# Tuning a nanobody against SdhE

The target is the FAD assembly factor SdhE from Aliarcobacter cryaerophilus.

Target sequence: MIVLLKKKYDDLTYSERLFVNDIFENATKEDLEVLKNIYFIDMEDIKEIFLTSPYSDDKIFLEILKDYKCK

Starting nanobody, numbered sequentially along the chain: EVQLVESGGGLVQPGGSLRLSCAASGFLLSVYPMAWFRQAPGKEREGVSGIIAILGRIYYADSVKGRFTISSDNAKNTVYLQMNSLRPEDTAVYYCARSTDPYLDILAPENMDYWGKGTLVTVSS

A model of the two together, with the target as the first chain:
Amino acid sequence: MIVLLKKKYDDLTYSERLFVNDIFENATKEDLEVLKNIYFIDMEDIKEIFLTSPYSDDKIFLEILKDYKCK
Amino acid sequence: EVQLVESGGGLVQPGGSLRLSCAASGFLLSVYPMAWFRQAPGKEREGVSGIIAILGRIYYADSVKGRFTISSDNAKNTVYLQMNSLRPEDTAVYYCARSTDPYLDILAPENMDYWGKGTLVTVSS
């Protein structure tokens, strides 16, 4: 179960890593809105994991994150 | 666009097994409540099993507990229904469905916003 992450990418469990990889590769804006508004996932936590991940050079996902206020 | 495509239905003898697949596209399957429903001729569509992968929650109708197992493969964006110890009363068209609200009854068909086309399962000697 993934509820709220205050971790860097390398700190994730195997199942958590699979989940965030799927987000970085495939999530739509609707998916992210559901994560934020229905499941109350802090988008700052997602951003921190992304920036410390092998996906950190992917400009597409960074562009999607601009709609969320992150530190 | 959201799409749900079921496969794996067929004819099987009582006591046999079948595995259904539901391939999702247009959304991350793990984020949304996903469920299998079934509808036999002349009957109402009924909830069979549900999964909310992000919450780690799994649900079964009483009539299938211990015989059916729901699972997901997030990398393939696919939900599975493993059906064991099949009985003639399991004969139905099986549908995959999505909801957007994990707080609603996942086995209630009125709570689903997208449906697959269905796959026929026939359990007969």

All structures and binding outcomes here are computed predictions, and none has been tested by experiment.

## CDR1 and the target's helices

The first candidate combined L28A in CDR1 with Y103F in CDR3, and was predicted to perform worse than its parent, the starting nanobody. L28 had rested against the target's D22, I23, N26, A27 and D31. Alanine kept the backbone hydrogen bond to D31 but packed only against N26 and A27, while F103 lost a faint contact with target F40. The binder's S30 and N74 picked up target D22, but its R98 lost a salt bridge to target E30. Either change could have been responsible, and both were dropped.

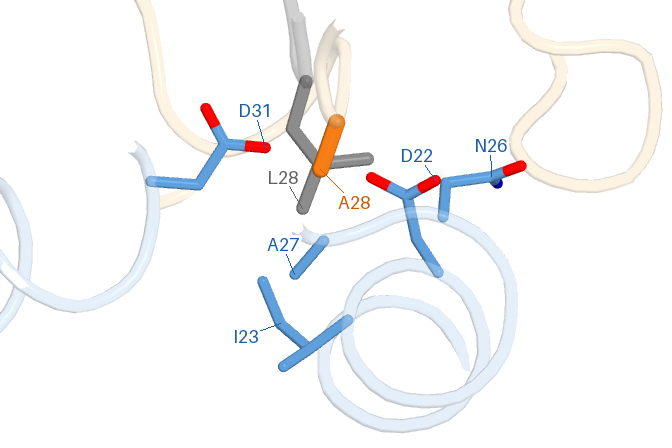
L28A near target D22, I23, N26, A27 and D31, with the old side chain gray, the new one orange and target residues blue. Each close-up shows one of several predicted models, with close polar atoms joined by dashes; the text follows the consensus of the predictions, so the two can differ.

With L28V, predicted binding improved. Valine gave up target D22 but kept I23, N26, A27 and both contacts with D31, and the binder's I54 now packed against target I2. A compact, branched side chain may fill this spot while letting the neighboring loop settle closer. This candidate became the parent.

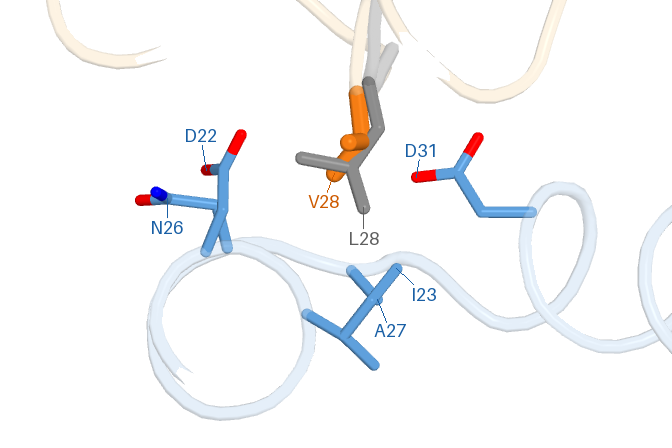
L28V among target D22, I23, N26, A27 and D31.

According to the structural model, P33R, at the end of CDR1, decreased binding. Proline had grazed target Y39, whereas arginine found no lasting partner, and the binder's P102 also lost its packing against Y39. The rigid proline probably helps shape the surface that receives this tyrosine, and it stayed.

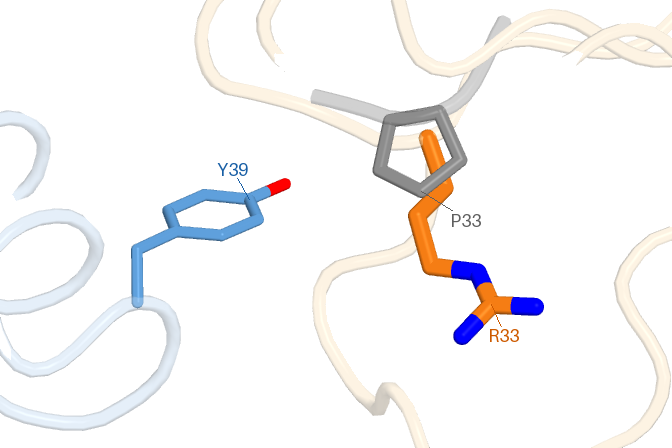
P33R beside target Y39.

## Around the target's Y39

The binder bearing I52L in CDR2 was predicted to stick far less well than the parent. Both side chains only brushed target Y39, so the contacts do not explain the drop. Isoleucine was kept.

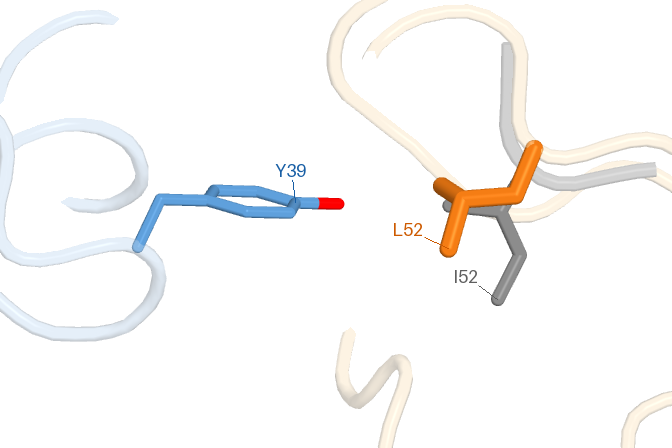
I52L beside target Y39.

Modelled binding after I54F was about the same. Phenylalanine preserved this CDR2 position's backbone hydrogen bond with target I2 and its packing against I2, F19 and Y39, and also reached L35 and I41. The hydrophobic patch apparently had room for a ring, but the wider contact brought no clear gain, and I54 stayed.

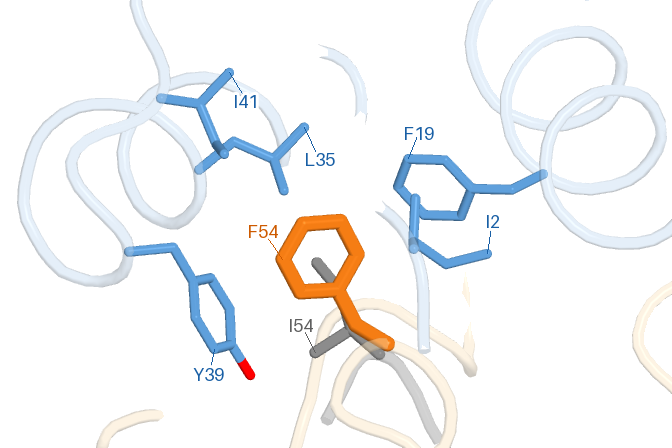
I54F with target I2, F19, L35, Y39 and I41.

The form carrying F27W in CDR1 and P102R in CDR3 performed far worse than the parent in the prediction, and could not be placed reliably on the target. F27 had only skimmed target D31, while P102 had packed against I38 and Y39. A long, charged arginine seems ill suited to that hydrophobic surface, though the bulkier tryptophan may have contributed. Neither was kept.

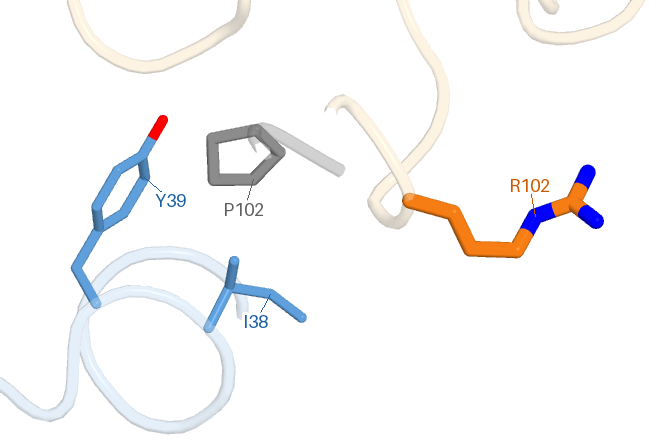
P102R near target I38 and Y39, with the variant laid onto the parent's pose.

With Y103L, predicted binding weakened. This CDR3 tyrosine had lightly touched target I38 and F40, and leucine made no persistent contact, although the binder's S30 gained packing against target F19. The tyrosine may offer useful reach or support its own loop, and it was retained.

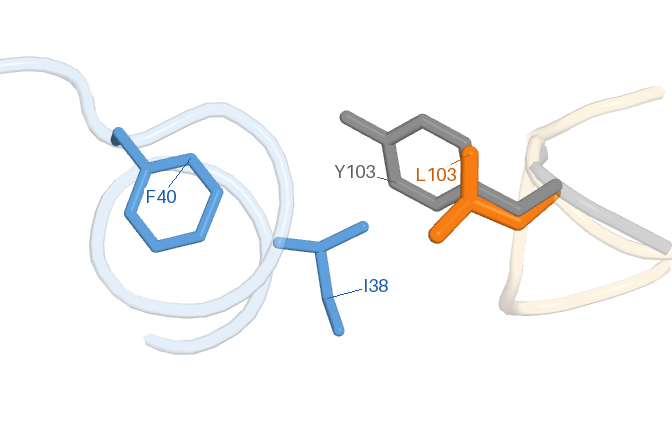
Y103L near target I38 and F40.

According to the model, pairing L55W in CDR2 with D101N in CDR3 increased binding. Tryptophan packed against target Y39, as leucine had, and N101 brushed target I38 where aspartate had no stable contact. The binder's V28 gained target D22 and its S30 gained F19, while I54 lost its packing against I2. A broad ring against the tyrosine could have helped, as could shedding a negative charge near an acid-rich target, but neither change was tested alone. Both went into the new parent.

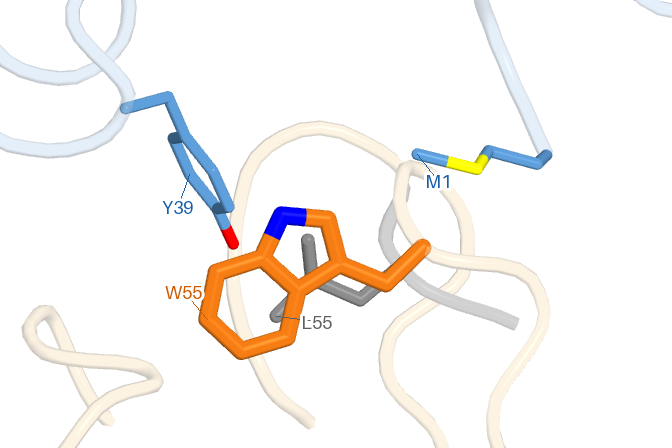
L55W with target M1 and Y39.

## The target's E30 to I38 stretch

The binder bearing V31I in CDR1 and R98D in CDR3 was expected to stick far worse than the parent, and no dependable complex emerged. V31 had nestled among target F19, D31, V34 and L35, with a backbone hydrogen bond to Y39, so isoleucine may have crowded the site. Aspartate at 98 would replace the salt bridge to target E30 with a repulsive pairing. Both changes were discarded.

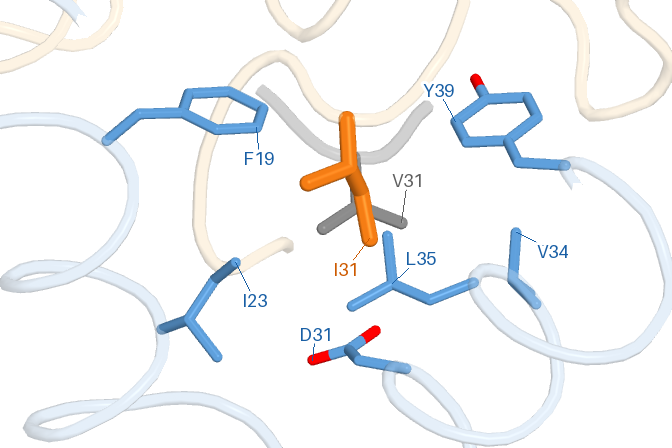
V31I among target F19, I23, D31, V34, L35 and Y39.

Predicted binding after R98S alone was far weaker, again without a trustworthy placement. Serine is too short and lacks the charge to replace arginine's salt bridge with target E30. This suggests that losing the arginine could by itself account for the previous result. R98 stayed.

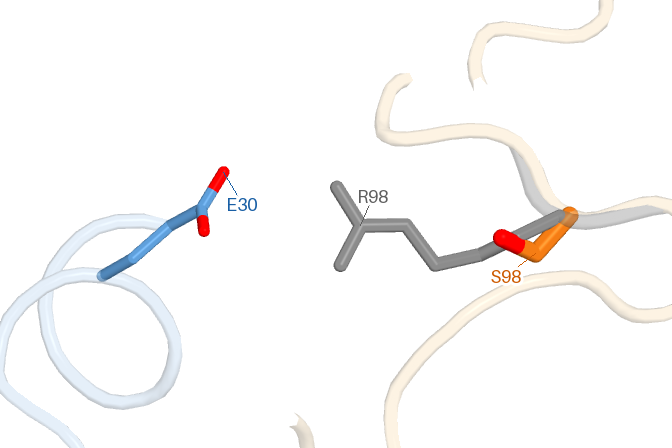
R98S near target E30, with the variant laid onto the parent's pose.

Against the target, the form with S30D in CDR1 and T100I in CDR3 was computed to perform far worse than the parent, and its position was uncertain. S30 had packed against target F19, and T100 had just touched V34 and I38. A negative charge beside an aromatic ring and near target D22 is a plausible liability, but a larger residue at 100 could also have disturbed CDR3. The pair was set aside.

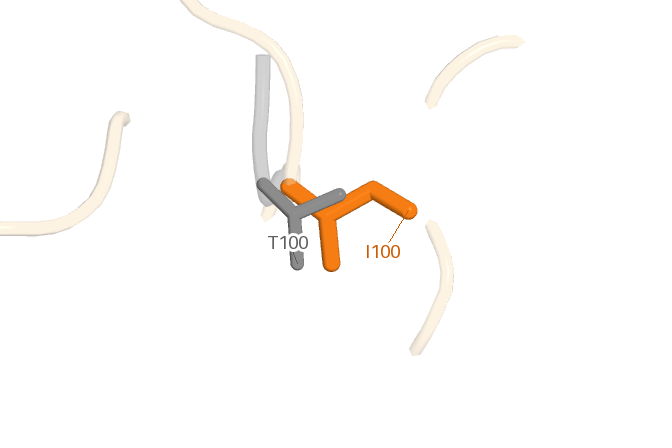
T100I, with the variant laid onto the parent's pose and no target residue close enough to draw.

## Along CDR1

With F27N, modelled binding weakened. Asparagine skimmed target D31 just as phenylalanine had, so target contacts do not account for the loss. The ring may instead brace CDR1 from within, and it was kept.

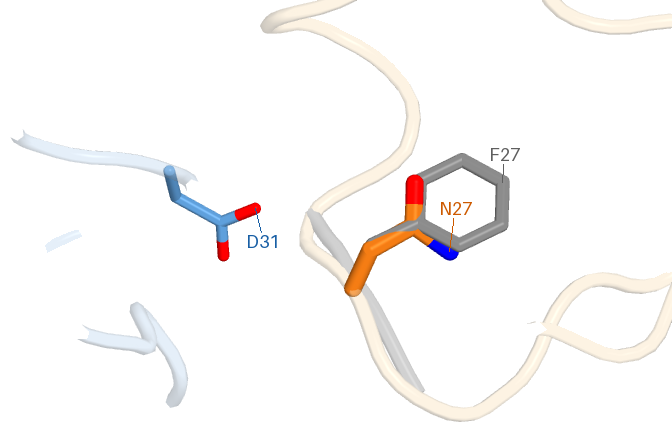
F27N beside target D31.

According to the model, V31K sharply decreased binding, leaving no reliable bound arrangement. Although target D31 was nearby, lysine would have had to fit a long, charged chain where valine met the target's hydrophobic F19, V34 and L35. That site seems to favor something small and nonpolar, and V31 remained.

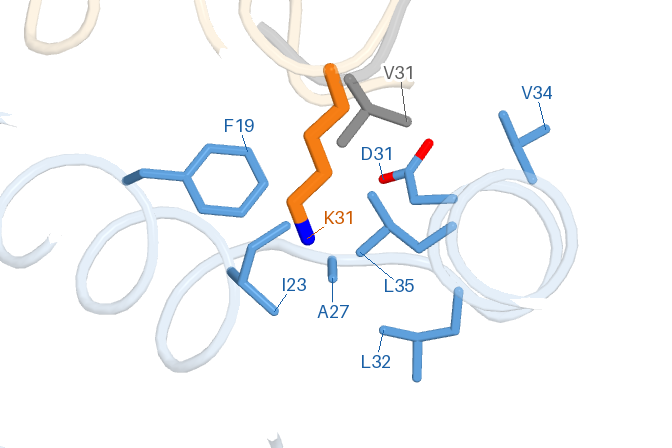
V31K among target F19, I23, A27, D31, L32, V34 and L35, with the variant laid onto the parent's pose.

The binder bearing G26F in CDR1 and P102L in CDR3 was predicted to stick far worse than the parent, and the model could not settle on a complex. G26 had made only glancing contact with target T28, while P102 had lain against I38 and Y39. Glycine permits unusual backbone angles and proline restricts them, so either replacement might have reshaped a loop. Neither was carried forward.

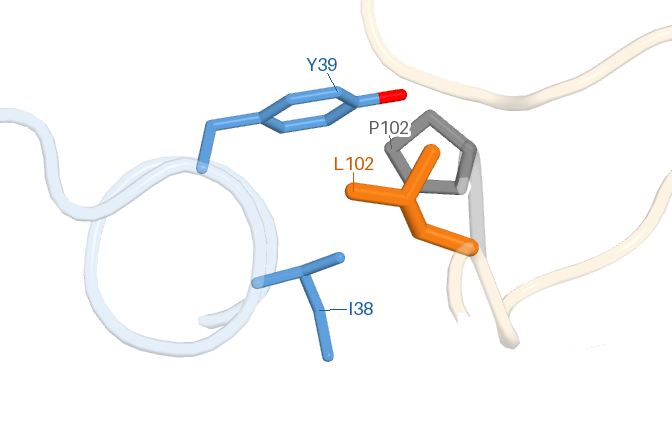
P102L beside target I38 and Y39.

Computed binding after F27I was far weaker, although the slight contact with target D31 persisted. Since polar asparagine and hydrophobic isoleucine both fell short, phenylalanine's shape probably matters more than hydrophobicity alone. F27 stayed.

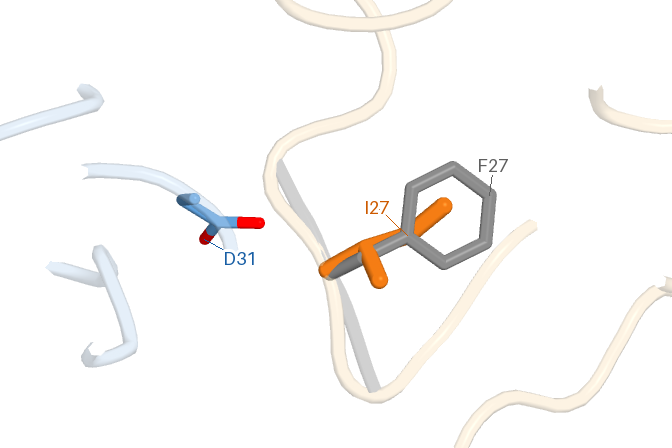
F27I beside target D31.

## The outer edge of CDR2

Against the target, the R57I form was predicted to perform better than the parent. Neither residue made lasting contact with the target, so any explanation is indirect: the branched isoleucine might steady CDR2. This candidate became the parent.

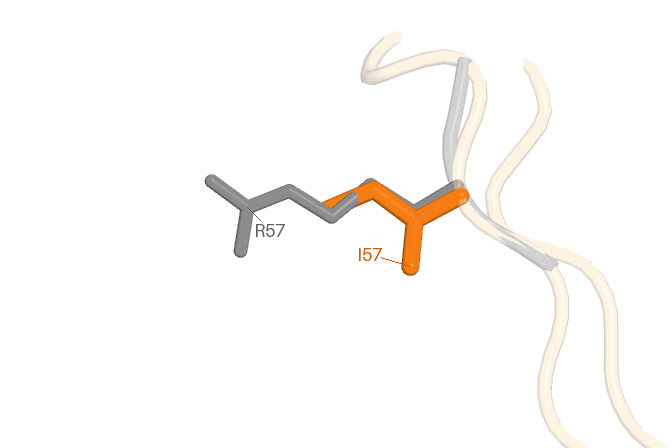
R57I, with no target residue close enough to draw.

With G56V, predicted binding weakened. Both residues grazed target M1. The binder's I54 regained packing against target I2, but its V31 lost packing against target D31. Valine may have strained a turn that suits glycine, and the change was dropped.

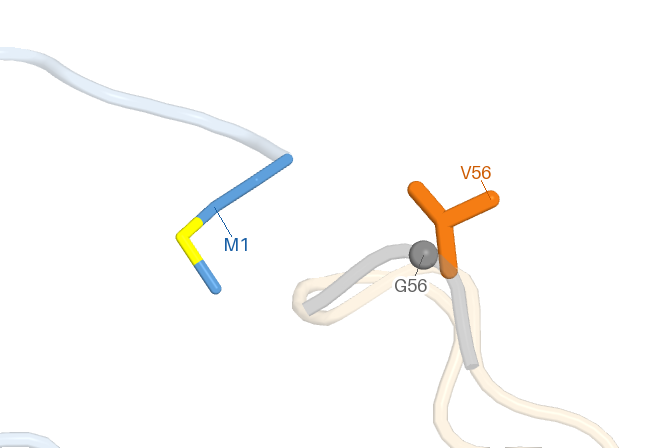
G56V beside target M1.

## What SdhE wants from a binder

The best design carried L28V, L55W, R57I and D101N. It was predicted to bind far better than the starting nanobody, with a confidently modelled interface.

Final sequence: EVQLVESGGGLVQPGGSLRLSCAASGFVLSVYPMAWFRQAPGKEREGVSGIIAIWGIIYYADSVKGRFTISSDNAKNTVYLQMNSLRPEDTAVYYCARSTNPYLDILAPENMDYWGKGTLVTVSS

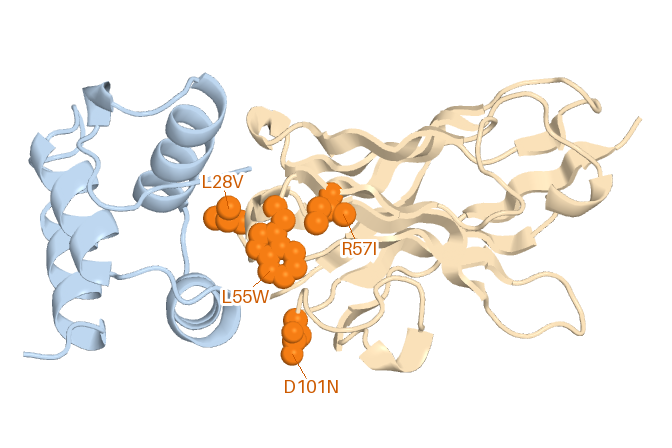
The final complex, with the target pale blue, the binder pale orange and the side chains that differ from the start as orange spheres.

The predictions favor compact hydrophobic residues in CDR1: valine at 28 against the target's D22 to D31 stretch, and valine at 31 against its F19, V34 and L35. The binder's Y32 and the backbone of V28 hydrogen-bond to target D31, while arginine at 98 supplies the salt bridge to target E30.

Around target Y39, they favor nonpolar packing from isoleucine or phenylalanine at binder position 54, tryptophan at 55 (tested only alongside N101) and proline at 102. The backbone at 54 also pairs with target I2. At the margin, isoleucine at 57 is preferred to arginine despite making no steady contact.

The predictions argue against lysine at binder position 31, removing the arginine at 98 and, less certainly, adding acidic residues near the target's own. They also favor leaving the binder's F27, P33, I52, G56 and Y103 alone: each scarcely touched the target, yet every replacement tried was predicted to weaken binding.